# A minibinder against a GRAM domain-containing protein

The starting design is a helical minibinder of 91 residues that sits across strands and loops of its target, a GRAM domain-containing protein from Aliicoccus persicus (possibly just one domain of it). All structures and binding outcomes here are computed, not measured.

Target sequence: MDLTQYGKPLHRGSANVWKRGEPVRGKLYLLEQALIHQQEGHHLRSDTFIIELKDVESVSFKNFLGFIPNGLLIKTMDGEAHSLVVNRRKNWKEKIDTQRQTLKQL

Starting binder: SFLARLLAMSDAELLERAARMKEIYREVEDEEEASKAVMEFFGLSESQDEDLFDVQNYLAEALAFPSDGSPSYERWLRRLRELLEEAAAQQ

Modelled complex:
């Protein structure tokens, strides 16, 4: 997939996305216009999950099992919620929200 | 690999380490300092963020069930072993 269609990369790291009650391991990329999770591995059914930043309503924290500080909850304006597991989630939220604000000023 | 180290641990060792991870997150208020302490406890360097990710995702399930030998506990342990084996096979 050509990720550059959403602008230059700003941050990346390992992340899980919860789909149908199962964690999907992969790499999370913050680009200028989108947040993209690319499923890791050699599977023929590798998936890419895309959230355009303009569609994000909020980014909030959710502790896994109530105490592990690695959960992000990303709500989109269409009413969907996406549960992500990342390292250093305060850094991820800050970078995502900063880029969201940048896009609103254009 | 770190996943191979987890697979080599006994069930009791996995549970003990999961309990220690929980104590670290409860005792250390700053999330980044807590994560550094967890990485140090597991012998992980700063470049092993992927292994911290595995610790959090796989060992946290150890804390969801009481260690009382119940059928739910044993089913959970089998599920944990299956997840670790699947993750190791993908590395």
């Amino acid at each position: 997939m050509d990720l550059t269609q959403y602008g230059k990369p700003l941050h990346r790291g390992s992340a899980n996305v919860w789909k149908r009650g199962e964690p999907v391991r992969g790499k999370l990329y913050l680009l200028e216009q989108a947040l993209i999770h690319q499923q890791e591995g050699h599977h023929l059914r590798s998936d890419t999950f895309i959230i355009e930043l303009k569609d994000v309503e909020s980014v909030s924290f959710k502790n896994f099992l109530g105490f592990i500080p690695n959960g992000l909850l990303i709500k989109t304006m269409d009413g969907e919620a996406h549960s992500l597991v990342v390292n250093r989630r305060k850094n991820w939220k800050e970078k995502i929200d900063t880029q969201r604000q940048t896009l609103k000023q254009l | 690999s770190f996943l191979a180290r987890l697979l080599a641990m006994s069930d009791a060792e996995l549970l003990e380490r999961a309990a220690r991870m929980k104590e670290i997150y409860r005792e250390v208020e700053d999330e980044e300092e807590a994560s550094k302490a967890v990485m140090e406890f597991f012998g992980l360097s700063e470049s092993q963020d992927e292994d911290l990710f595995d610790v959090q995702n796989y060992l946290a399930e150890a804390l969801a069930f009481p260690s009382d030998g119940s059928p739910s506990y044993e089913r959970w342990l089998r599920r944990l072993r299956e997840l670790l084996e699947e993750a190791a096979a993908q590395q």

Binder helix 4 supplies much of the interface, laying F53 against the target's strands. Binder helix 2 meets the target loop around F67, while binder E31, D49, E50, D54 and R79 form salt bridges. Each mutant is built from, and compared with, the best design so far, called the baseline.

## The target loops around F67 and R88

Binder Y25, in helix 2, rests against target F67 and P69. Is the Y25F mutant expected to keep, gain or lose binding?

Result: Likely to lose binding. The mutant cannot be placed reliably on the target, so contacts cannot explain why removing the hydroxyl hurts. Y25 stays.

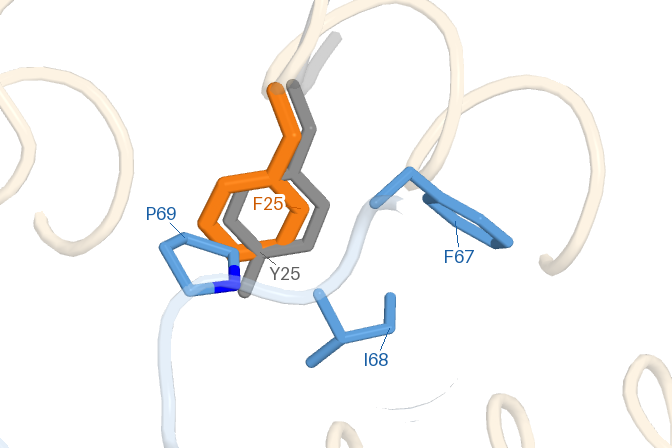
Binder edit Y25F, with the old side chain in gray, the new one in orange, and target F67, I68 and P69 in blue. In every panel, a dashed line is a polar contact in that particular model; the text follows the consensus of the predictions, so the two can differ.

Binder D49, in helix 4, has a backbone hydrogen bond with target N87 and a salt bridge to target R88. Is D49E positive, negative or null for affinity?

Result: Positive, the prediction says, and D49E enters the baseline. Glutamate keeps the salt bridge and lies against N87 without the hydrogen bond. Its extra reach may let the helix settle differently: binder N57, Y58 and A60 now meet target F64, P23 and F67 respectively, though binder Q56 leaves target I68.

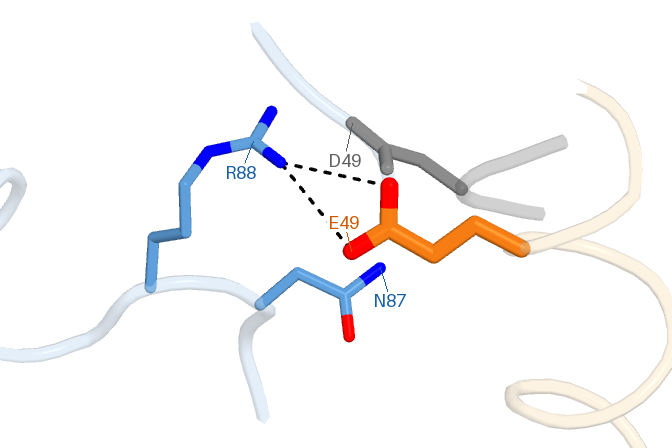
Binder edit D49E beside target N87 and R88.

Binder M21, in helix 2, only grazes target I68. Is the binder improved by M21Y?

Result: It appears not; predicted binding worsens sharply. No dependable bound arrangement emerges. Perhaps a rigid ring cannot fit where flexible methionine does.

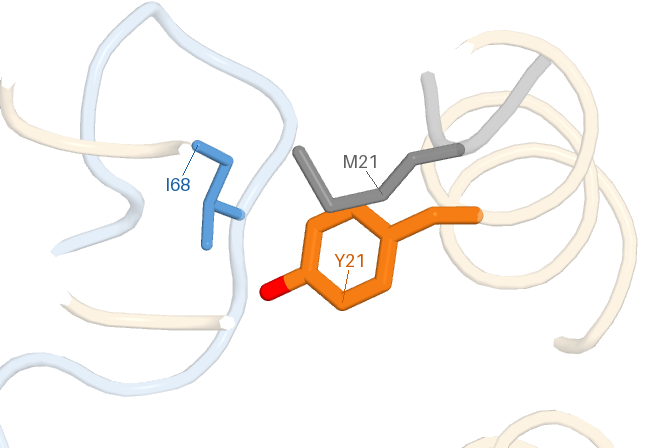
Binder edit M21Y beside target I68.

## The target strands around W18 and R25

Binder W76, in helix 5, leans on target W18. Does W76E give the target a stronger partner than the baseline?

Result: No, a weaker one is predicted. Glutamate finds no lasting contact, and the packing that binder N57, Y58 and A60 gained with D49E disappears, although binder E49 and Q56 pick up hydrogen bonds. The large ring may help set how the binder sits.

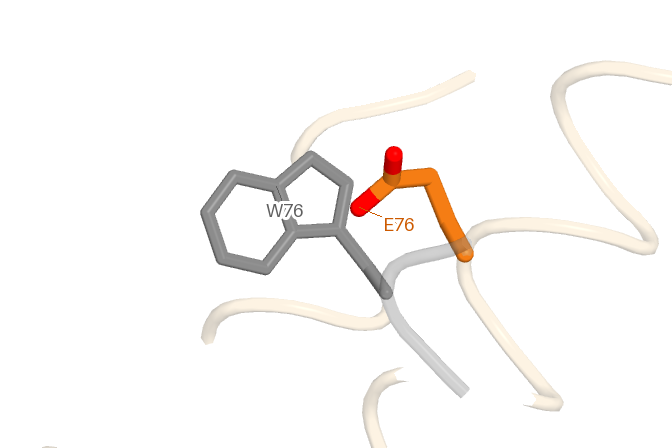
Binder edit W76E, with the old binder overlaid on the new pose and no target residue near enough to draw.

Binder D54, in helix 4, touches target R25 and forms a salt bridge with it. Should we expect D54E to keep, gain or lose binding?

Result: A gain is expected, and D54E is carried forward. The longer acid keeps both interactions with R25 and also reaches target N16, making a hydrogen bond that plausibly helps. Elsewhere, binder E86 pairs with target R25 and binder Q56 returns to target I68.

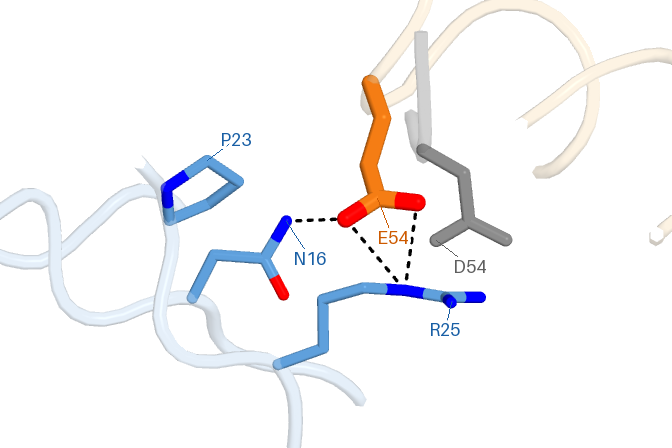
Binder edit D54E with target N16, P23 and R25.

Binder N57, in helix 4, sits among target W18, F64 and V85 and hydrogen bonds to target N70. Does N57I rate as positive, negative or null for affinity?

Result: Positive, as modelled, so N57I joins the baseline. Isoleucine keeps the same nonpolar neighbours and probably suits them better than a polar amide does. The gain comes despite losing the N70 hydrogen bond and the salt bridges from binder E54 and E86 to target R25.

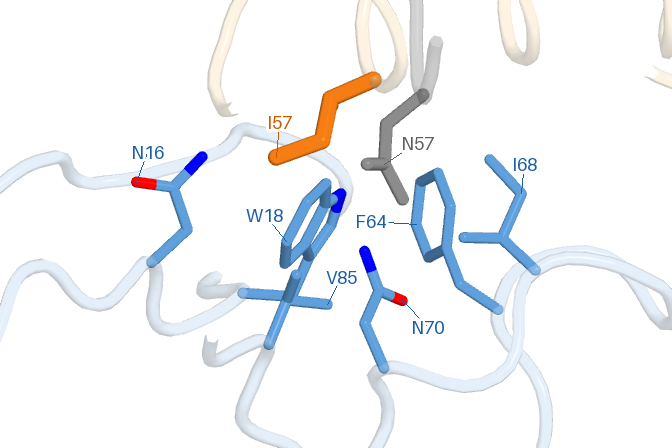
Binder edit N57I among target W18, F64, N70 and V85.

## Binder aromatics flanking helix 4

In this baseline, binder Y25 lies along target F67, I68 and P69. Is the binder improved by Y25F in this setting?

Result: It appears not; computed binding is far worse. Phenylalanine holds F67 and P69 but loses I68. Binder I57 leaves target V85, and binder E54 loses its hydrogen bond to target N16 while regaining its salt bridge. The hydroxyl seems to matter in both settings, though it shows no hydrogen bond to the target.

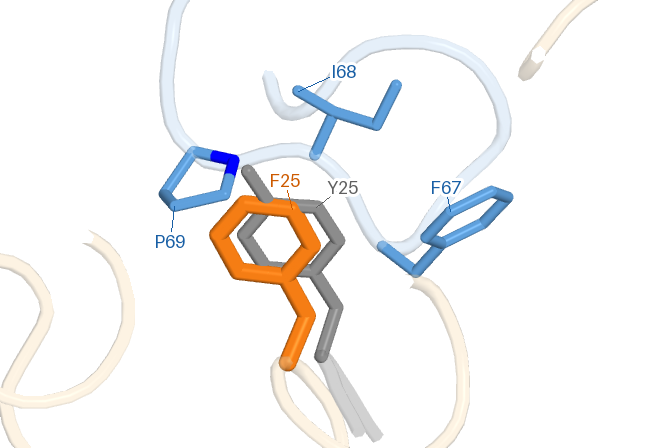
Binder edit Y25F against target F67, I68 and P69.

Binder W76 now rests on target P23. Would W76F offer the target a stronger partner?

Result: No, the prediction is a weaker one. The smaller ring has no consistent target contact, and binder L83 parts from target R25. Since glutamate also fell short, tryptophan's size seems to matter here, and an aromatic ring alone is not enough.

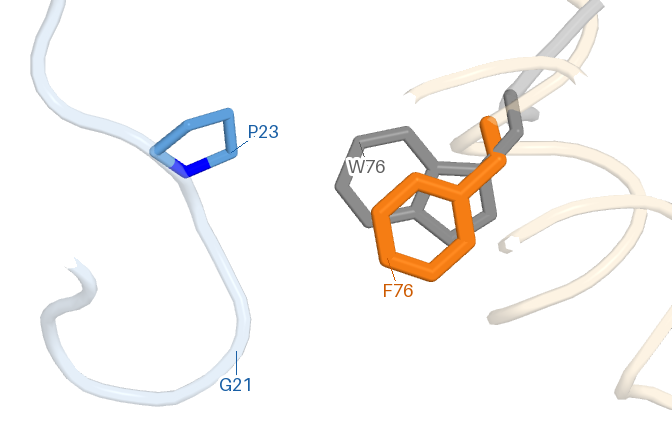
Binder edit W76F near target G21 and P23.

## Binder helix 4 beside target N87

Binder E49 lies against target N87 and R88, forming a salt bridge with the arginine. Is E49I expected to keep, gain or lose binding?

Result: It is expected to lose a great deal. Isoleucine touches only N87, and the binder shifts, loosening its packing against target F64. Binder E50 gains a salt bridge to target K27 but also approaches the like-charged target E40. Losing the R88 pairing may be what lets the helix move.

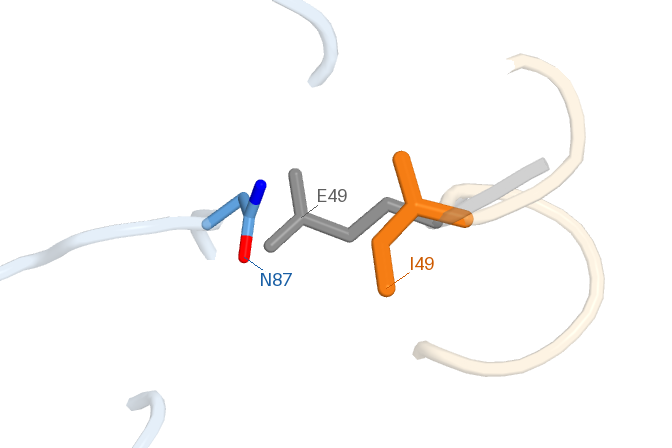
Binder edit E49I near target N87, with the old binder overlaid on the new pose.

Binder F53, in helix 4, covers target S14, A15, V85, V86 and N87. Would F53V be positive, negative or null for affinity?

Result: Strongly negative, by prediction. Valine reaches only V85 and N87, and new polar contacts from binder E49 and E50 do not compensate. It is probably too small to span the neighbouring strands.

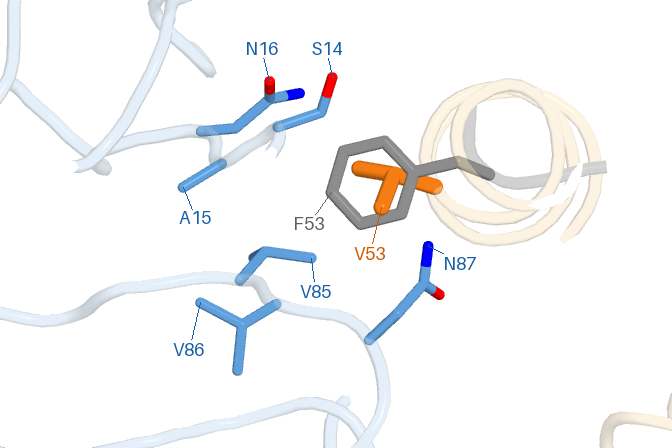
Binder edit F53V over target S14, A15, V85, V86 and N87.

With binder F53 still covering that patch of the target, is the design improved by F53I?

Result: It appears not; modelled binding worsens, though less severely than with valine. Isoleucine touches target S14 and N87 but misses A15, V85 and V86. Both mutants suggest that this surface prefers a broad ring to a branched hydrophobic chain.

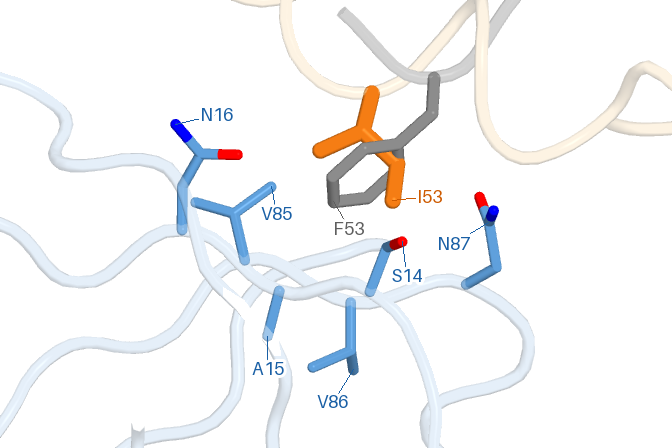
Binder edit F53I over target S14, A15, V85, V86 and N87.

## Along the target's F67 loop and basic edge

Binder K22, in helix 2, lies against target F67. Does K22F make a stronger partner for the target?

Result: No, a much weaker one is predicted. The mutant's position on the target is uncertain, so contacts offer no explanation. An aromatic neighbour on the target does not guarantee that another ring will fit.

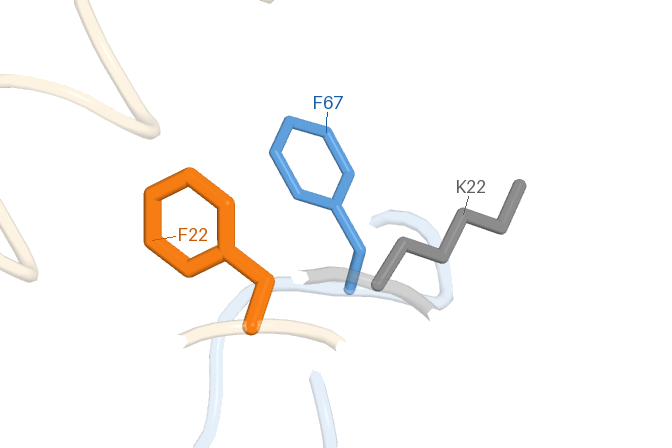
Binder edit K22F beside target F67.

Binder E31, in helix 3, touches target P69 and K90 and forms a salt bridge with target R89. Is E31Q likely to keep, gain or lose binding?

Result: A loss is predicted. Glutamine stays on P69, leaves K90 and replaces the R89 salt bridge with a hydrogen bond. The two side chains are nearly the same shape, which points to the negative charge as the useful feature.

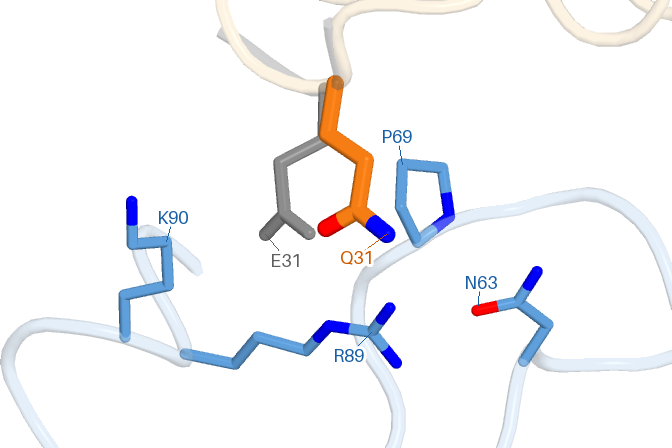
Binder edit E31Q with target P69, R89 and K90.

Binder Q56, in helix 4, contacts target I68. How does Q56M rate for affinity: positive, negative or null?

Result: Negative, as computed. Methionine meets I68 too, but adds no partner. Among other rearrangements, binder A60 leaves target F67, and binder E54 trades its hydrogen bond with target N16 for a salt bridge with target R25. The cost may be indirect, as the local contact does not explain it.

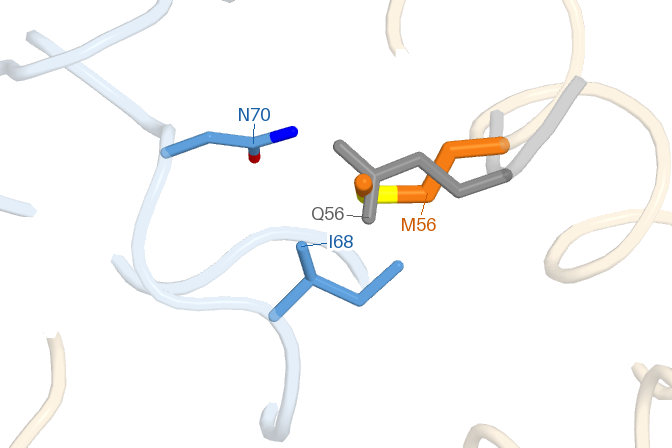
Binder edit Q56M near target I68 and N70.

Binder M21 now sits against target F67. Is the binder improved by M21F?

Result: It appears not; predicted binding falls steeply. The ring meets target I68 instead, binder E54 loses its hydrogen bond, and binder W76 and L83 come away from target P23 and R25. As with tyrosine, a stiff ring here may disturb the fit of the whole binder.

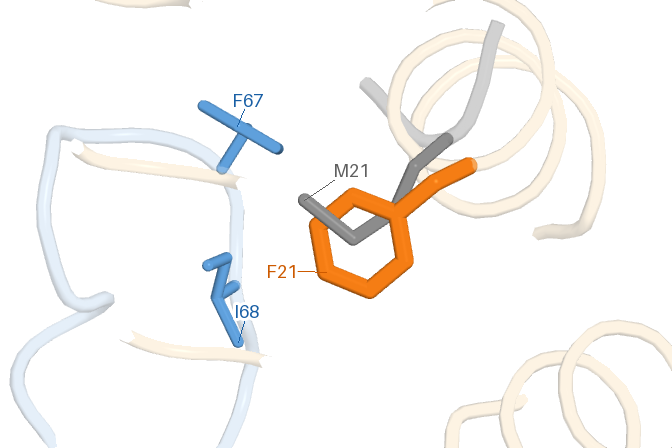
Binder edit M21F beside target F67 and I68.

Binder R26, in helix 2, only brushes target F67. Does R26F give the target a stronger partner than the baseline?

Result: No, a roughly equivalent one is predicted, and R26 stays. Phenylalanine does settle against F67, but this peripheral contact seems to add little.

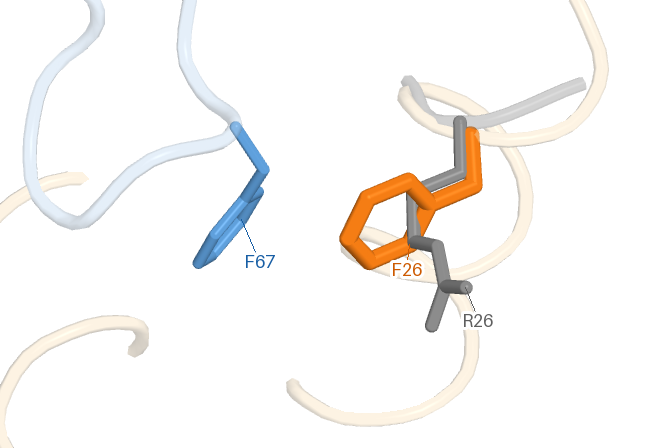
Binder edit R26F beside target F67.

Binder E49 still touches target N87 and pairs with target R88. Should E49Y keep, gain or lose binding?

Result: A large loss is expected. Tyrosine retains N87 but not R88, and binder E54 again swaps its hydrogen bond for a salt bridge. Isoleucine and tyrosine differ in shape yet both fare badly, suggesting that position 49 needs its charge.

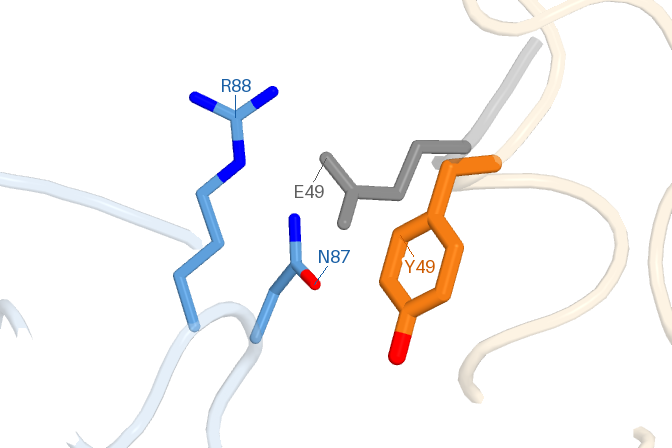
Binder edit E49Y with target N87 and R88.

Binder A64, in helix 4, is only just in reach of target L65. Is A64F positive, negative or null for affinity?

Result: Strongly negative in the prediction. The ring gains contact with target L65 and F67, and binder I57 moves from target V85 to P23, while binder E54 loses its hold on target N16 and R25. Added bulk at the loop may lever helix 4 out of its seat on the strands.

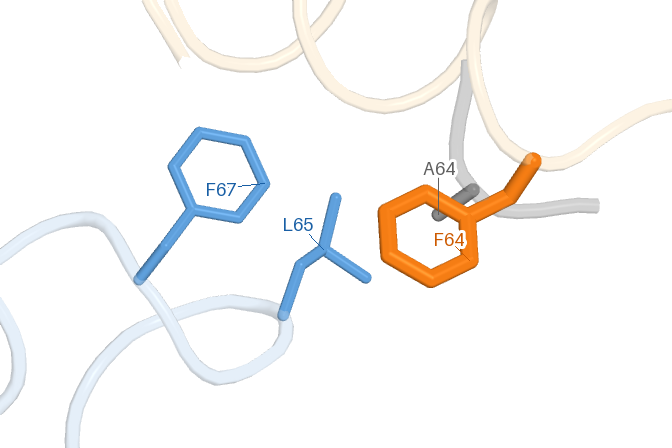
Binder edit A64F against target L65 and F67.

## The whole interface

The best design carries D49E, D54E and N57I. It is predicted to bind far better than the start, and its interface is modelled with confidence.

Final binder: SFLARLLAMSDAELLERAARMKEIYREVEDEEEASKAVMEFFGLSESQEEDLFEVQIYLAEALAFPSDGSPSYERWLRRLRELLEEAAAQQ

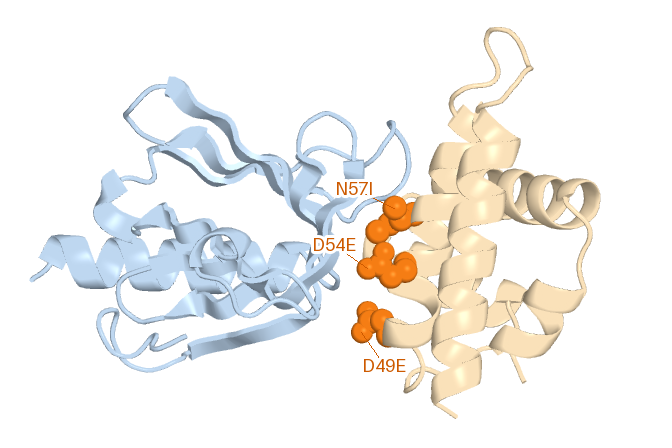
The final complex, with the target in pale blue, the binder in pale orange, and the side chains changed by D49E, D54E and N57I as orange spheres.

What does this target want from a binder? The predictions favor a nonpolar centre on binder helix 4: a broad ring at F53 to span the strands, and isoleucine at 57 among target W18, F64 and V85. Around it they favor glutamates, with binder E31 facing target R89, binder E49 facing target R88, and binder E54 reaching target N16 and R25. At both 49 and 54, glutamate does better than the shorter aspartate.

Along the target's F67 loop, the predictions favor keeping the binder's flexible M21 and K22, the hydroxyl of Y25, polar Q56 and small A64. On helix 5 they favor the full tryptophan ring at 76. They argue against removing the charge at binder positions 31 or 49, shrinking 53 or 76, and adding rings at 21, 22 or 64. A ring at 26 is tolerated without benefit, so a new contact is best judged together with its effect on the rest of the interface.